The target is the RNase NYN domain of the human probable ribonuclease ZC3H12B.

Target sequence: LRPVVIDGSNVAMSHGNKEEFSCRGIQLAVDWFLDKGHKDITVFVPAWRKEQSRPDAPITDQDILRKLEKEKILVFTPSRRVQGRRVVCYDDRFIVKLAFDSDGIIVSNDNYRDLQVEKPEWKKFIEERLLMYSFVNDKFMPPDDPLGRHGPSLEN

Starting nanobody, numbered sequentially along the chain: QVQLQESGGGLVQPGSSLRLSCAASGFTRDIYRLHWVRQAPGKGPEWVSSISYRSKYINYATSVKGRFSISRDNPSKTLYLQMNSLRPEDSAVYYCAASSPYGPSPDDVDYLYRGQGTQVTVSS

Modelled complex:
């Protein structure tokens, strides 16, 4: 089975209906891959998401983040400032680089267009290895085609 | 490509109202939260208000709470700021901004996309 790299923010916001960062969505995605026998699962989430929930940055089930970090599944990413501003797109780089270097797949509904332009060698990889998904309530639903016709093959 | 264009600014007297608009295009599914930020001459950017994709979460800076109202219309991809009881200290260039789910803490004014701005001048 290929390594699985999950875009934690993309999954959490999708489960939260684009309103809130729902950490339960991350757990549901991780559990789906664990139930399929995947052993090499990495989730990236920005480190500032450890901060207390606020009305302008709502997060639910936040304890899930620390739980998954303790299980060695989730990695918090640092932010970096450029010209005095925090640059938050570095999660995208960690996600794509790890998947590229490990011959893995990317779980996200984001196509990483800016990274495709910046690093052309990543363009073909992203096009071939991006696994898009839907949530129906608490059901994580990636493509179910074993031939990979609707998404990347999970088998190496 | 995400593009944001503000309009509706002007020169008004204290106590007046203005309604700002921001036309958005090129949004992907990555950009859900919209903001108003203002910048007065010689000052840093000041966050004014935010609204989530379905308007479930709406927040205001203390300086504008009760006077300003943010709203969005997703079919027309338009963000609004209704500004009532305007004061001279509200004079600034007003920008709409969009952030990704990876966005900075609300305490940071680091946004992925920002419009060109519209000038609001409140002068007696």
């Amino acid at each position: 089975l290929r390594p699985v790299v999950i875009d934690g923010s993309n999954v959490a916001m999708s489960h939260g209906n684009k309103e809130e960062f729902s950490c339960r969505g991350i757990q549901l995605a991780v559990d789906w891959f664990l139930d399929k026998g995947h052993k090499d699962i990495t989730v990236f989430v920005p480190a500032w998401r450890k901060e207390q929930s606020r009305p302008d940055a709502p997060i639910t089930d936040q304890d899930i983040l620390r739980k998954l970090e303790k299980e060695k599944i989730l990695v918090f990413t640092p932010s970096r400032r450029v010209q005095g501003r925090r640059v938050v797109c570095y999660d995208d780089r960690f996600i794509v680089k790890l998947a590229f270097d490990s011959d893995g797949i990317i779980v996200s509904n984001d196509n990483y267009r800016d990274l495709q332009v910046e690093k052309p060698e990543w363009k073909k990889f992203i096009e071939e290895r991006l696994l898009m998904y839907s949530f129906v309530n608490d059901k994580f639903m990636p493509p179910d085609d074993p031939l990979g016709r609707h998404g990347p093959s999970l088998e190496n | 490509q995400v593009q944001l264009q503000e309009s509706g600014g002007g020169l008004v007297q204290p106590g007046s109202s203005l309604r700002l608009s921001c036309a958005a295009s090129g949004f992907t599914r990555d950009i859900y939260r919209l903001h108003w930020v203002r910048q007065a001459p010689g000052k840093g950017p000041e966050w004014v208000s935010s609204i989530s994709y379905r308007s479930k979460y709406i927040n205001y800076a203390t300086s504008v709470k009760g006077r300003f109202s943010i709203s969005r219309d997703n079919p027309s991809k338009t963000l609004y700021l209704q500004m009532n009881s305007l004061r001279p200290e509200d004079s600034a260039v007003y920008y709409c901004a969009a952030s990704s789910p990876y966005g900075p803490s609300p305490d940071d004014v680091d946004y992925l996309y920002r419009g060109q701005g519209t000038q609001v001048t409140v002068s007696s």

All structures and binding effects here are predictions from computer-generated interfaces, not measurements.

Step 1. True or false: compared with the starting binder, our baseline, Y32Q/Y57F changes predicted binding very little.

Result: True. The binder's Tyr32 rests against target Met13 and Lys18, whereas Gln32 finds no lasting partner. Without the hydroxyl, binder Phe57 cannot hydrogen-bond to target Glu20, but it packs against Glu19, Glu20 and Pro58. New contacts elsewhere may offset the losses. Neither mutation is kept.

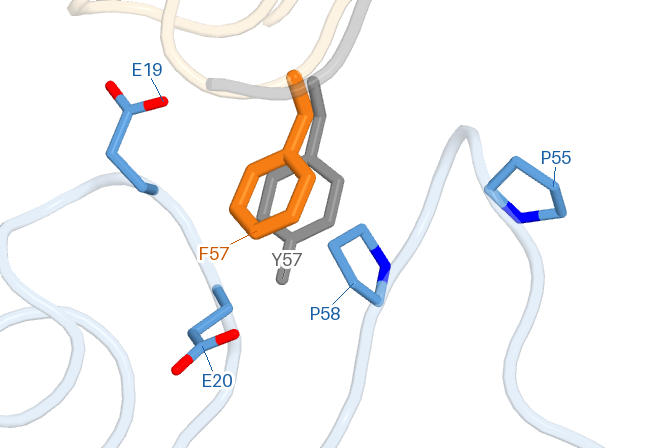
Y57F near target Glu19, Glu20, Pro55 and Pro58, with the old side chain gray, the new one orange and target residues blue. Each close-up shows one of several predicted models, with close polar atoms joined by dashes; only those that persist from model to model count as bonds in the text.

Step 2. Would swapping the baseline for the Y53W/P106Y variant improve predicted binding?

Result: No, it is a large setback. In the baseline, binder Tyr53 lies against target Lys18, and binder Pro106 against target Trp48 and Ala57. Both replacements are bulkier, but the variant cannot be placed reliably on the target, so the cause stays open.

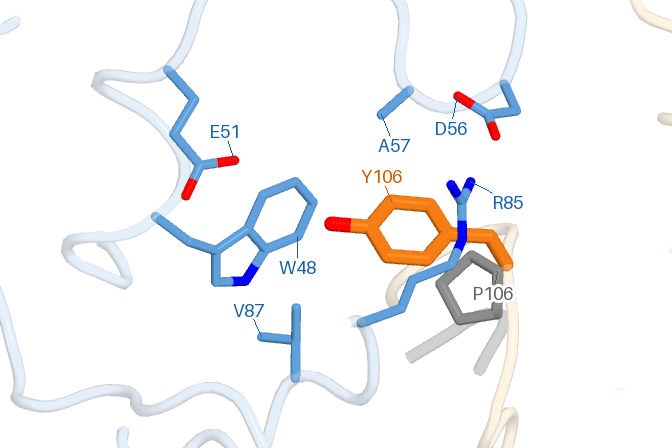
P106Y, with the old binder laid onto the new pose, near target Trp48, Glu51, Asp56 and Ala57.

Step 3. Is R29F/S105R a neutral change as far as predicted binding goes?

Result: No, it is detrimental. Binder Ser105 sits against target Trp48. In a shifted pose, Arg105 forms a salt bridge with target Glu51 but also approaches target Arg54, Arg81 and Arg86, where repulsion may outweigh that gain. Binder Phe29 also loses Arg29's faint contact with target Asp110, so either mutation could be responsible.

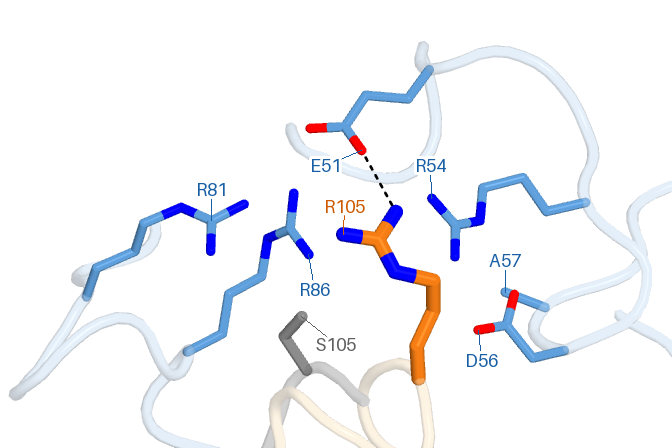
S105R, with the old binder laid onto the new pose, among target Glu51, Arg54, Arg81 and Arg86.

Step 4. True or false: R29N/S52Y leaves predicted binding close to the baseline.

Result: False; it deteriorates sharply. The binder's small Ser52 hydrogen-bonds to target Glu19, and a tyrosine ring may not fit that space. This is only an inference, since the variant has no trustworthy pose and binder Arg29 changes too.

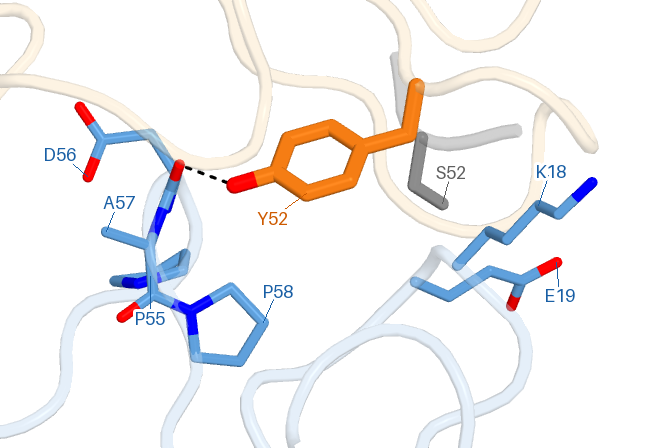
S52Y near target Lys18, Glu19, Pro55 and Pro58.

Step 5. Would the D30Y/Y32T/G103W variant be expected to bind better than the baseline?

Result: No, it is a major setback. Binder Asp30 has no stable partner, but Tyr32 contacts target Met13 and Lys18, and the backbone of binder Gly103 hydrogen-bonds to target Trp48. Replacing flexible glycine with tryptophan could distort the CDR3 loop, though no dependable pose emerges to test that idea.

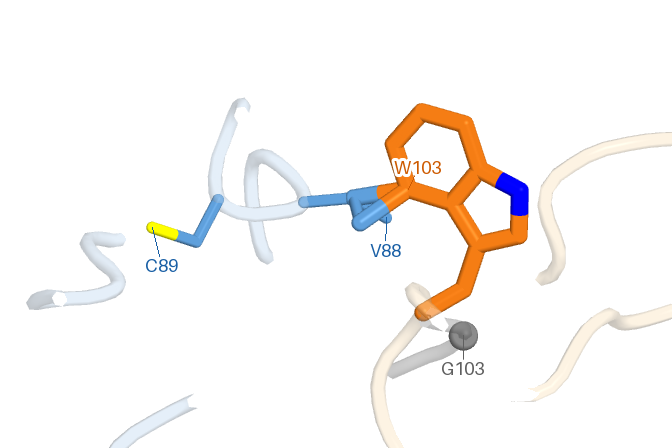
G103W beside target Val88 and Cys89.

Step 6. Is D108N/D110W neutral for predicted binding?

Result: Yes, neutral. Binder Asp108 and Asp110 form salt bridges with target Arg86 and Arg85, respectively. Both bridges vanish, and the new tryptophan only grazes the target. The pose shifts and new hydrogen bonds reach target Asn17 and Pro55, perhaps compensating. The starting design remains the baseline.

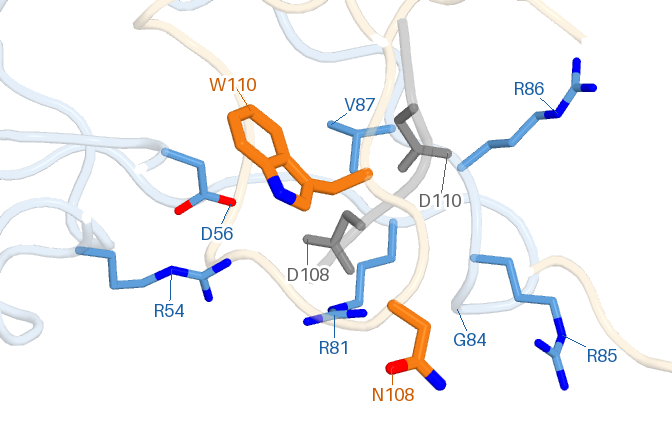
D108N and D110W near target Arg54, Asp56, Arg85 and Arg86.

Step 7. True or false: R29F/D108P makes little difference to predicted binding.

Result: False; it deteriorates greatly. Proline cannot reproduce the salt bridge from binder Asp108 to target Arg86, but step 6 loses that bridge without a net penalty. Proline's backbone constraint or the loss of binder Arg29 therefore seems a likelier cause. The pose is too uncertain to decide.

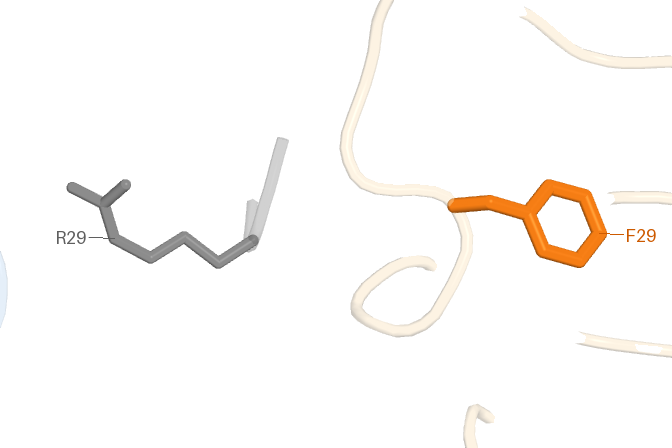
R29F, with the old binder laid onto the new pose and no target residue close enough to draw.

Step 8. Would replacing the baseline with S105P/L112D improve predicted binding?

Result: Yes, it is an improvement. Where binder Ser105 meets only target Trp48, Pro105 packs against target Trp48, Arg54, Asp56 and Ala57. Binder Leu112 has no lasting contact, while Asp112 forms a salt bridge with target Arg85. The pose shifts, bringing binder Pro104 onto target Trp48 and binder Tyr102 onto target Met13, although binder Gly103 loses its hydrogen bond.

A compact, uncharged ring and an added acid both plausibly suit this arginine-rich surface, but their contributions cannot be separated. Both mutations enter the baseline.

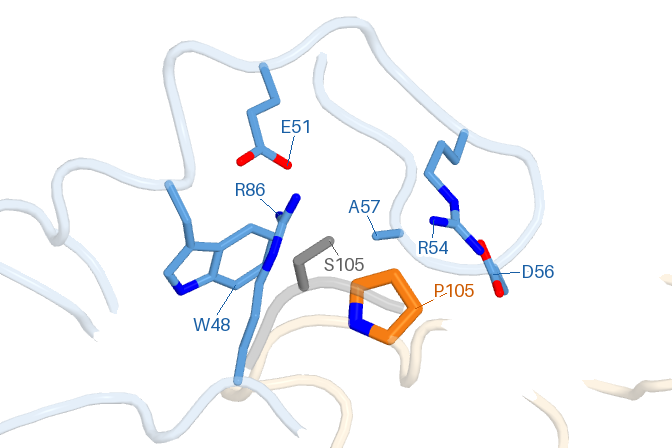
S105P among target Trp48, Arg54, Asp56 and Ala57.

Step 9. Is P106Y/Y111I predicted to be a neutral change?

Result: No, it is detrimental. Binder Pro106 now only brushes target Arg54, and Tyr106 merely brushes target Asp56 and Arg85. Neither residue at binder position 111 holds a contact. The mutated sites explain little, though binder Pro101 loses its hold on target Met13 and Arg49, which may contribute.

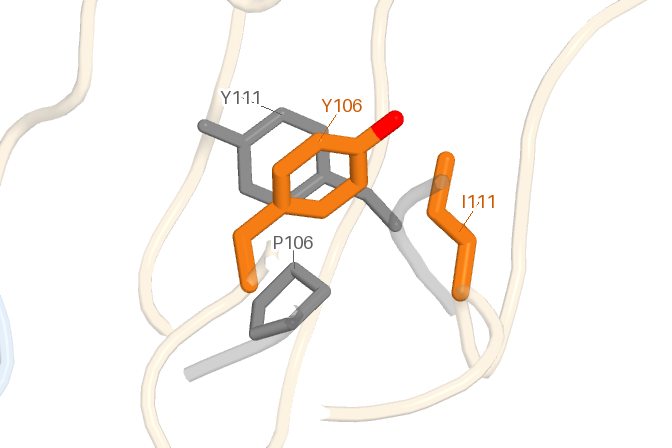
P106Y and Y111I, with no target residue close enough to draw.

Step 10. True or false: Y53W/R54L/G103S leaves predicted binding where it is.

Result: False; it improves slightly. Binder positions 53 and 54 hydrogen-bond to target Glu19 through their backbones, and these bonds survive the new side chains. Binder Leu54 still packs against Glu19 but gives up the arginine's bond to target Asn17. Binder Ser103, like the glycine, skims target Trp48. A new backbone hydrogen bond from binder Pro106 to target Arg54 may account for the small gain. All three mutations are carried forward.

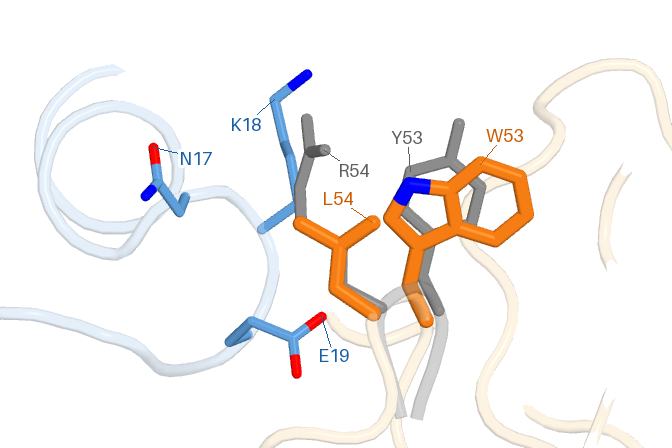
R54L and Y53W beside target Asn17, Lys18 and Glu19.

Step 11. Would moving from the baseline to L54R/P106Y strengthen predicted binding?

Result: No, it is a lateral change. The restored binder Arg54 regains its hydrogen bond to the backbone of target Asn17. Binder Tyr106 trades the backbone bond to target Arg54 for packing against target Arg85. These exchanges appear to balance, and the baseline stays.

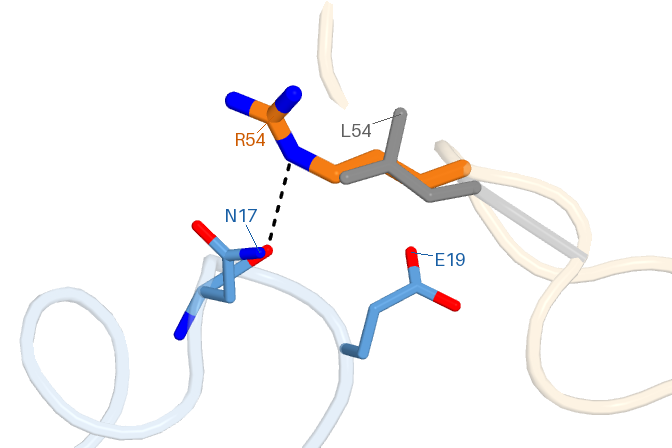
L54R beside target Asn17 and Glu19.

Step 12. Is P101I/P106Y neutral as far as computed binding goes?

Result: Yes, neutral. Binder Ile101 preserves the proline's packing on target Met13 and backbone bond to target Arg49, and also reaches target Lys18. This suggests that either nonpolar side chain can serve here. Binder Tyr106 loses the bond to target Arg54 and makes only glancing contact. Neither mutation is kept.

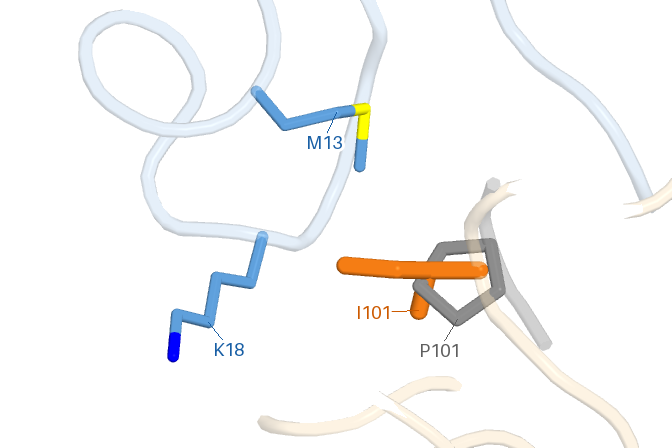
P101I beside target Met13 and Lys18.

Step 13. True or false: compared with the baseline, I31D/S99R/P106Y changes predicted binding very little.

Result: True. Binder Asp31 lies against target Lys18 as isoleucine does, binder Arg99 gains a salt bridge with target Asp56, and binder Tyr106 rests on target Arg81. Meanwhile, binder Arg33 loses its contacts with Asp56, so one arginine may simply displace another. The baseline is unchanged.

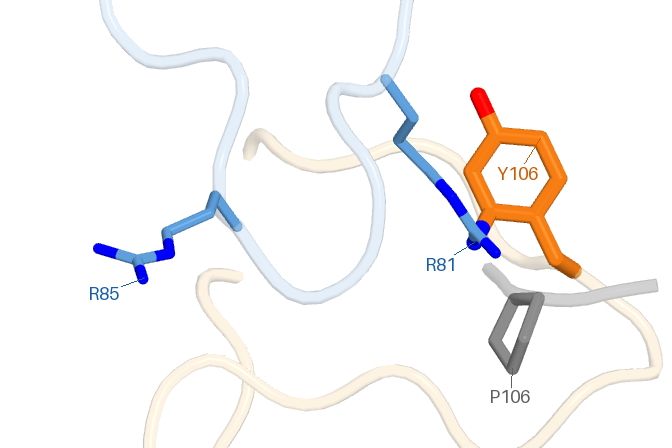
P106Y near target Arg81 and Arg85.

Step 14. Would adopting P106Y/D107N improve predicted binding?

Result: No, it is a setback. Binder Tyr106 packs against target Arg85 and Arg86 and hydrogen-bonds to the latter. Neutralizing binder Asp107, however, removes its salt bridge with target Arg81 and leaves Asn107 without a steady partner. Beside so many arginines, the lost charge may matter more than the added contacts.

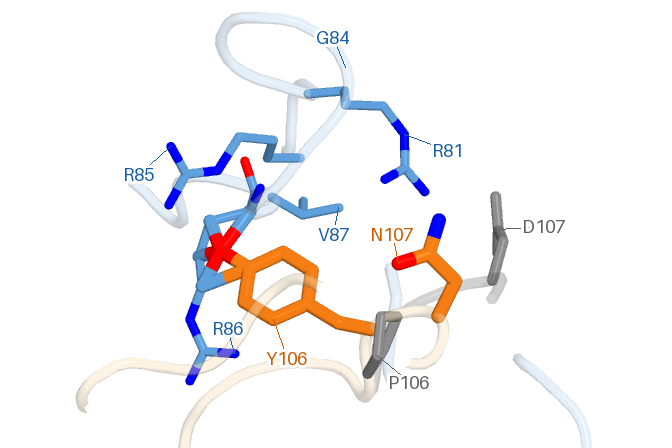
P106Y and D107N near target Arg81, Arg85 and Arg86.

Step 15. Is R29F/L54R/P106Y expected to be neutral for binding?

Result: No, it is detrimental. This is the neutral variant of step 11 plus R29F, which points to Phe29 as the cause. Neither residue at binder position 29 contacts the target steadily here, so direct contacts do not explain it. Binder Pro101 loses its backbone bond to target Arg49, suggesting an indirect effect.

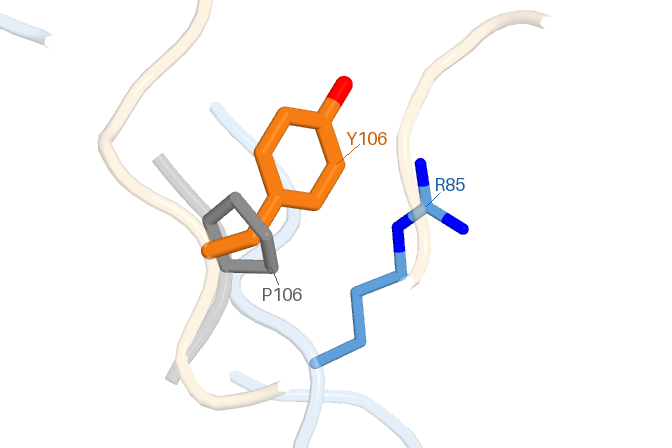
P106Y beside target Arg85.

Step 16. True or false: D107N/Y111I has little effect on predicted binding.

Result: False; it deteriorates. Binder Asn107 hydrogen-bonds to target Arg81 and the backbone of Gly84 in place of the aspartate's salt bridge. Binder Ile111 loses the tyrosine's light contact with target Asp56 and Arg85. Neutral hydrogen bonds may be a poor substitute for charge here, but each mutation also appears in an earlier setback, so neither can be singled out.

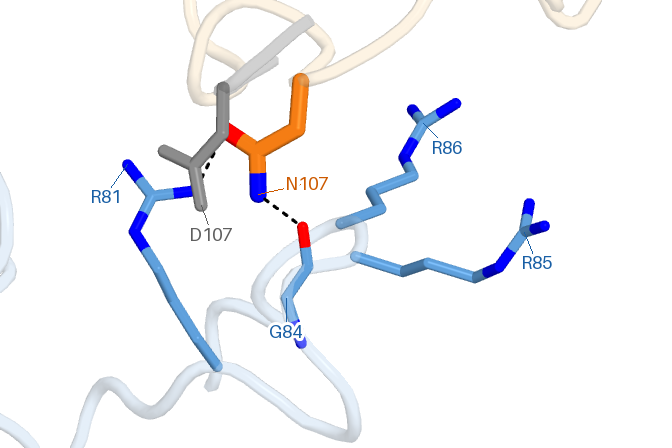
D107N near target Arg81, Gly84, Arg85 and Arg86.

Step 17. Would swapping the baseline for L54G/P105R improve modelled binding?

Result: No, it is a severe setback. Binder Gly54 keeps the backbone bond to target Glu19 but has no side chain to pack there. Binder Arg105, as in step 3, pairs with target Glu51 while sitting near target Arg54, Arg81 and Arg86. The pose shifts, and binder Trp53 and Pro101 lose their backbone bonds to the target. Repulsion and lost packing may both contribute.

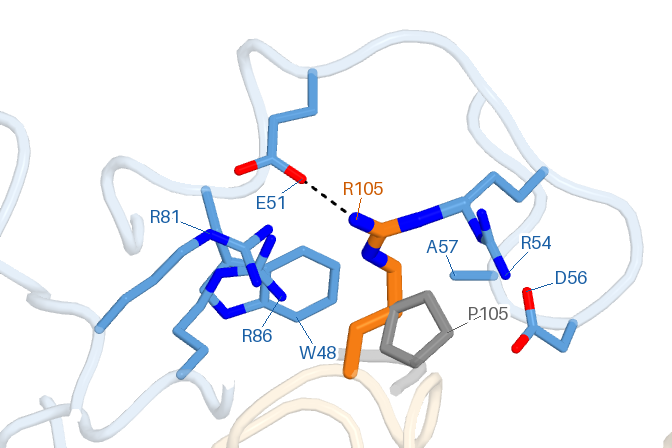
P105R among target Trp48, Glu51, Arg54, Arg81 and Arg86.

Step 18. Is I31D/P106Y a neutral change for predicted binding?

Result: No, it is slightly beneficial. Binder Asp31 keeps the packing against target Lys18 and puts a negative charge near that lysine, which may help. Binder Tyr106 loses the backbone bond to target Arg54 and only skims the surface, so the contacts offer no clear explanation. Step 13 differs only by S99R, suggesting that Arg99 adds no benefit despite its salt bridge. I31D and P106Y join the baseline.

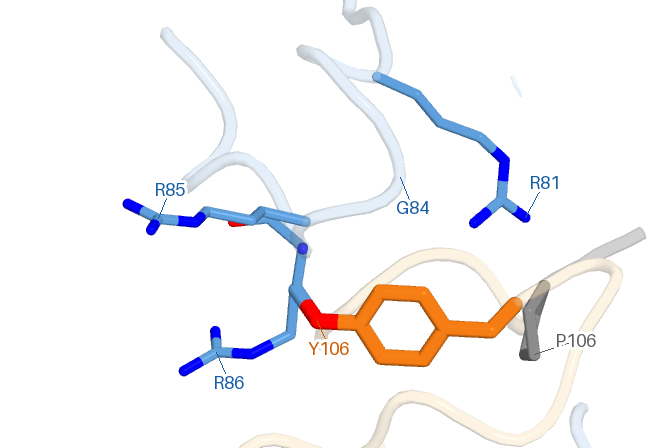
P106Y near target Arg81, Gly84, Arg85 and Arg86.

Step 19. True or false: D31Y/S52R leaves predicted binding much the same.

Result: Probably false; it seems to deteriorate. Binder Tyr31 packs against and hydrogen-bonds to target Lys18 but lacks the negative charge. Binder Arg52 exchanges serine's hydrogen bond to target Glu19 for one to the backbone of target Pro55, plus packing on Glu19 and Pro58. Binder Pro101 also leaves target Met13. Any of these losses could matter, and neither mutation is kept.

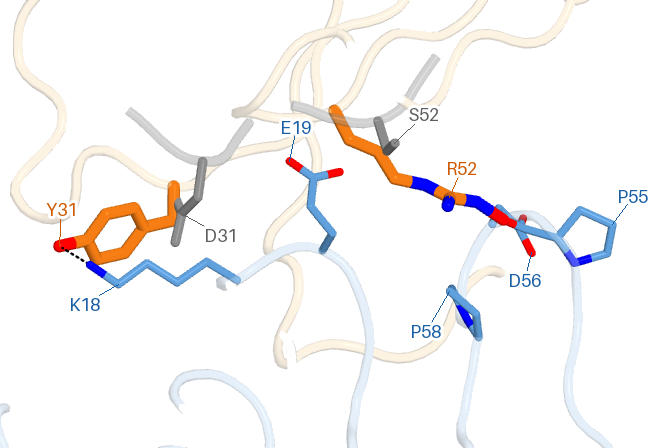
S52R and D31Y near target Lys18, Glu19, Pro55 and Pro58.

The best design overall comes from step 18 and carries I31D/Y53W/R54L/G103S/S105P/P106Y/L112D. It is predicted to bind far better than the starting nanobody, with moderate confidence in the modelled interface.

Final sequence: QVQLQESGGGLVQPGSSLRLSCAASGFTRDDYRLHWVRQAPGKGPEWVSSISWLSKYINYATSVKGRFSISRDNPSKTLYLQMNSLRPEDSAVYYCAASSPYSPPYDDVDYDYRGQGTQVTVSS

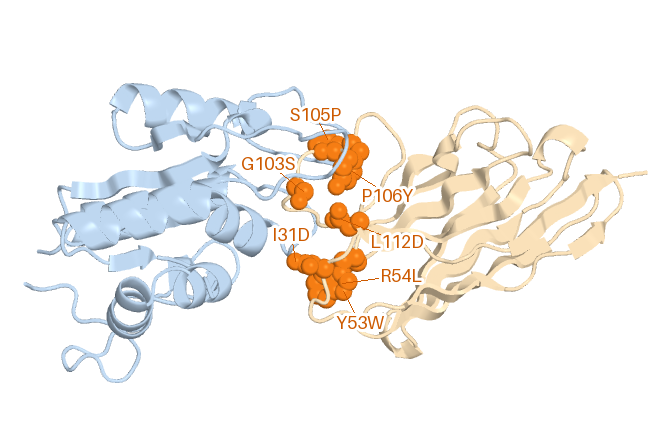
The whole final complex, with the target pale blue, the binder pale orange and side chains that differ from the start as orange spheres.

The predictions favor a binder that holds the target's Lys18 to Glu20 loop with CDR1 and CDR2. Binder Asp30 and Asp31 supply acids beside Lys18. Target Glu19 takes hydrogen bonds from the small binder Ser52 and the backbones of positions 53, 54 and 56, with either leucine or arginine providing packing at 54. Binder Lys56 and Tyr57 engage target Glu20.

In CDR3, they favor nonpolar packing by binder position 101 and Tyr102 on target Met13, and prolines at 104 and 105 against target Trp48. Acids at binder positions 107 and 112 appear to suit the target's Arg81, Arg85 and Arg86, although the pairings vary and only Asp112 holds a salt bridge there in the final model.

The predictions argue against phenylalanine in place of binder Arg29. Less certainly, because these mutations are never isolated, they also disfavor arginine at 105, bulky residues at 52, glycine at 54, tryptophan at 103, asparagine at 107, proline at 108 and isoleucine at 111. A new salt bridge appears to be worth little if it displaces an existing contact or brings like charges together.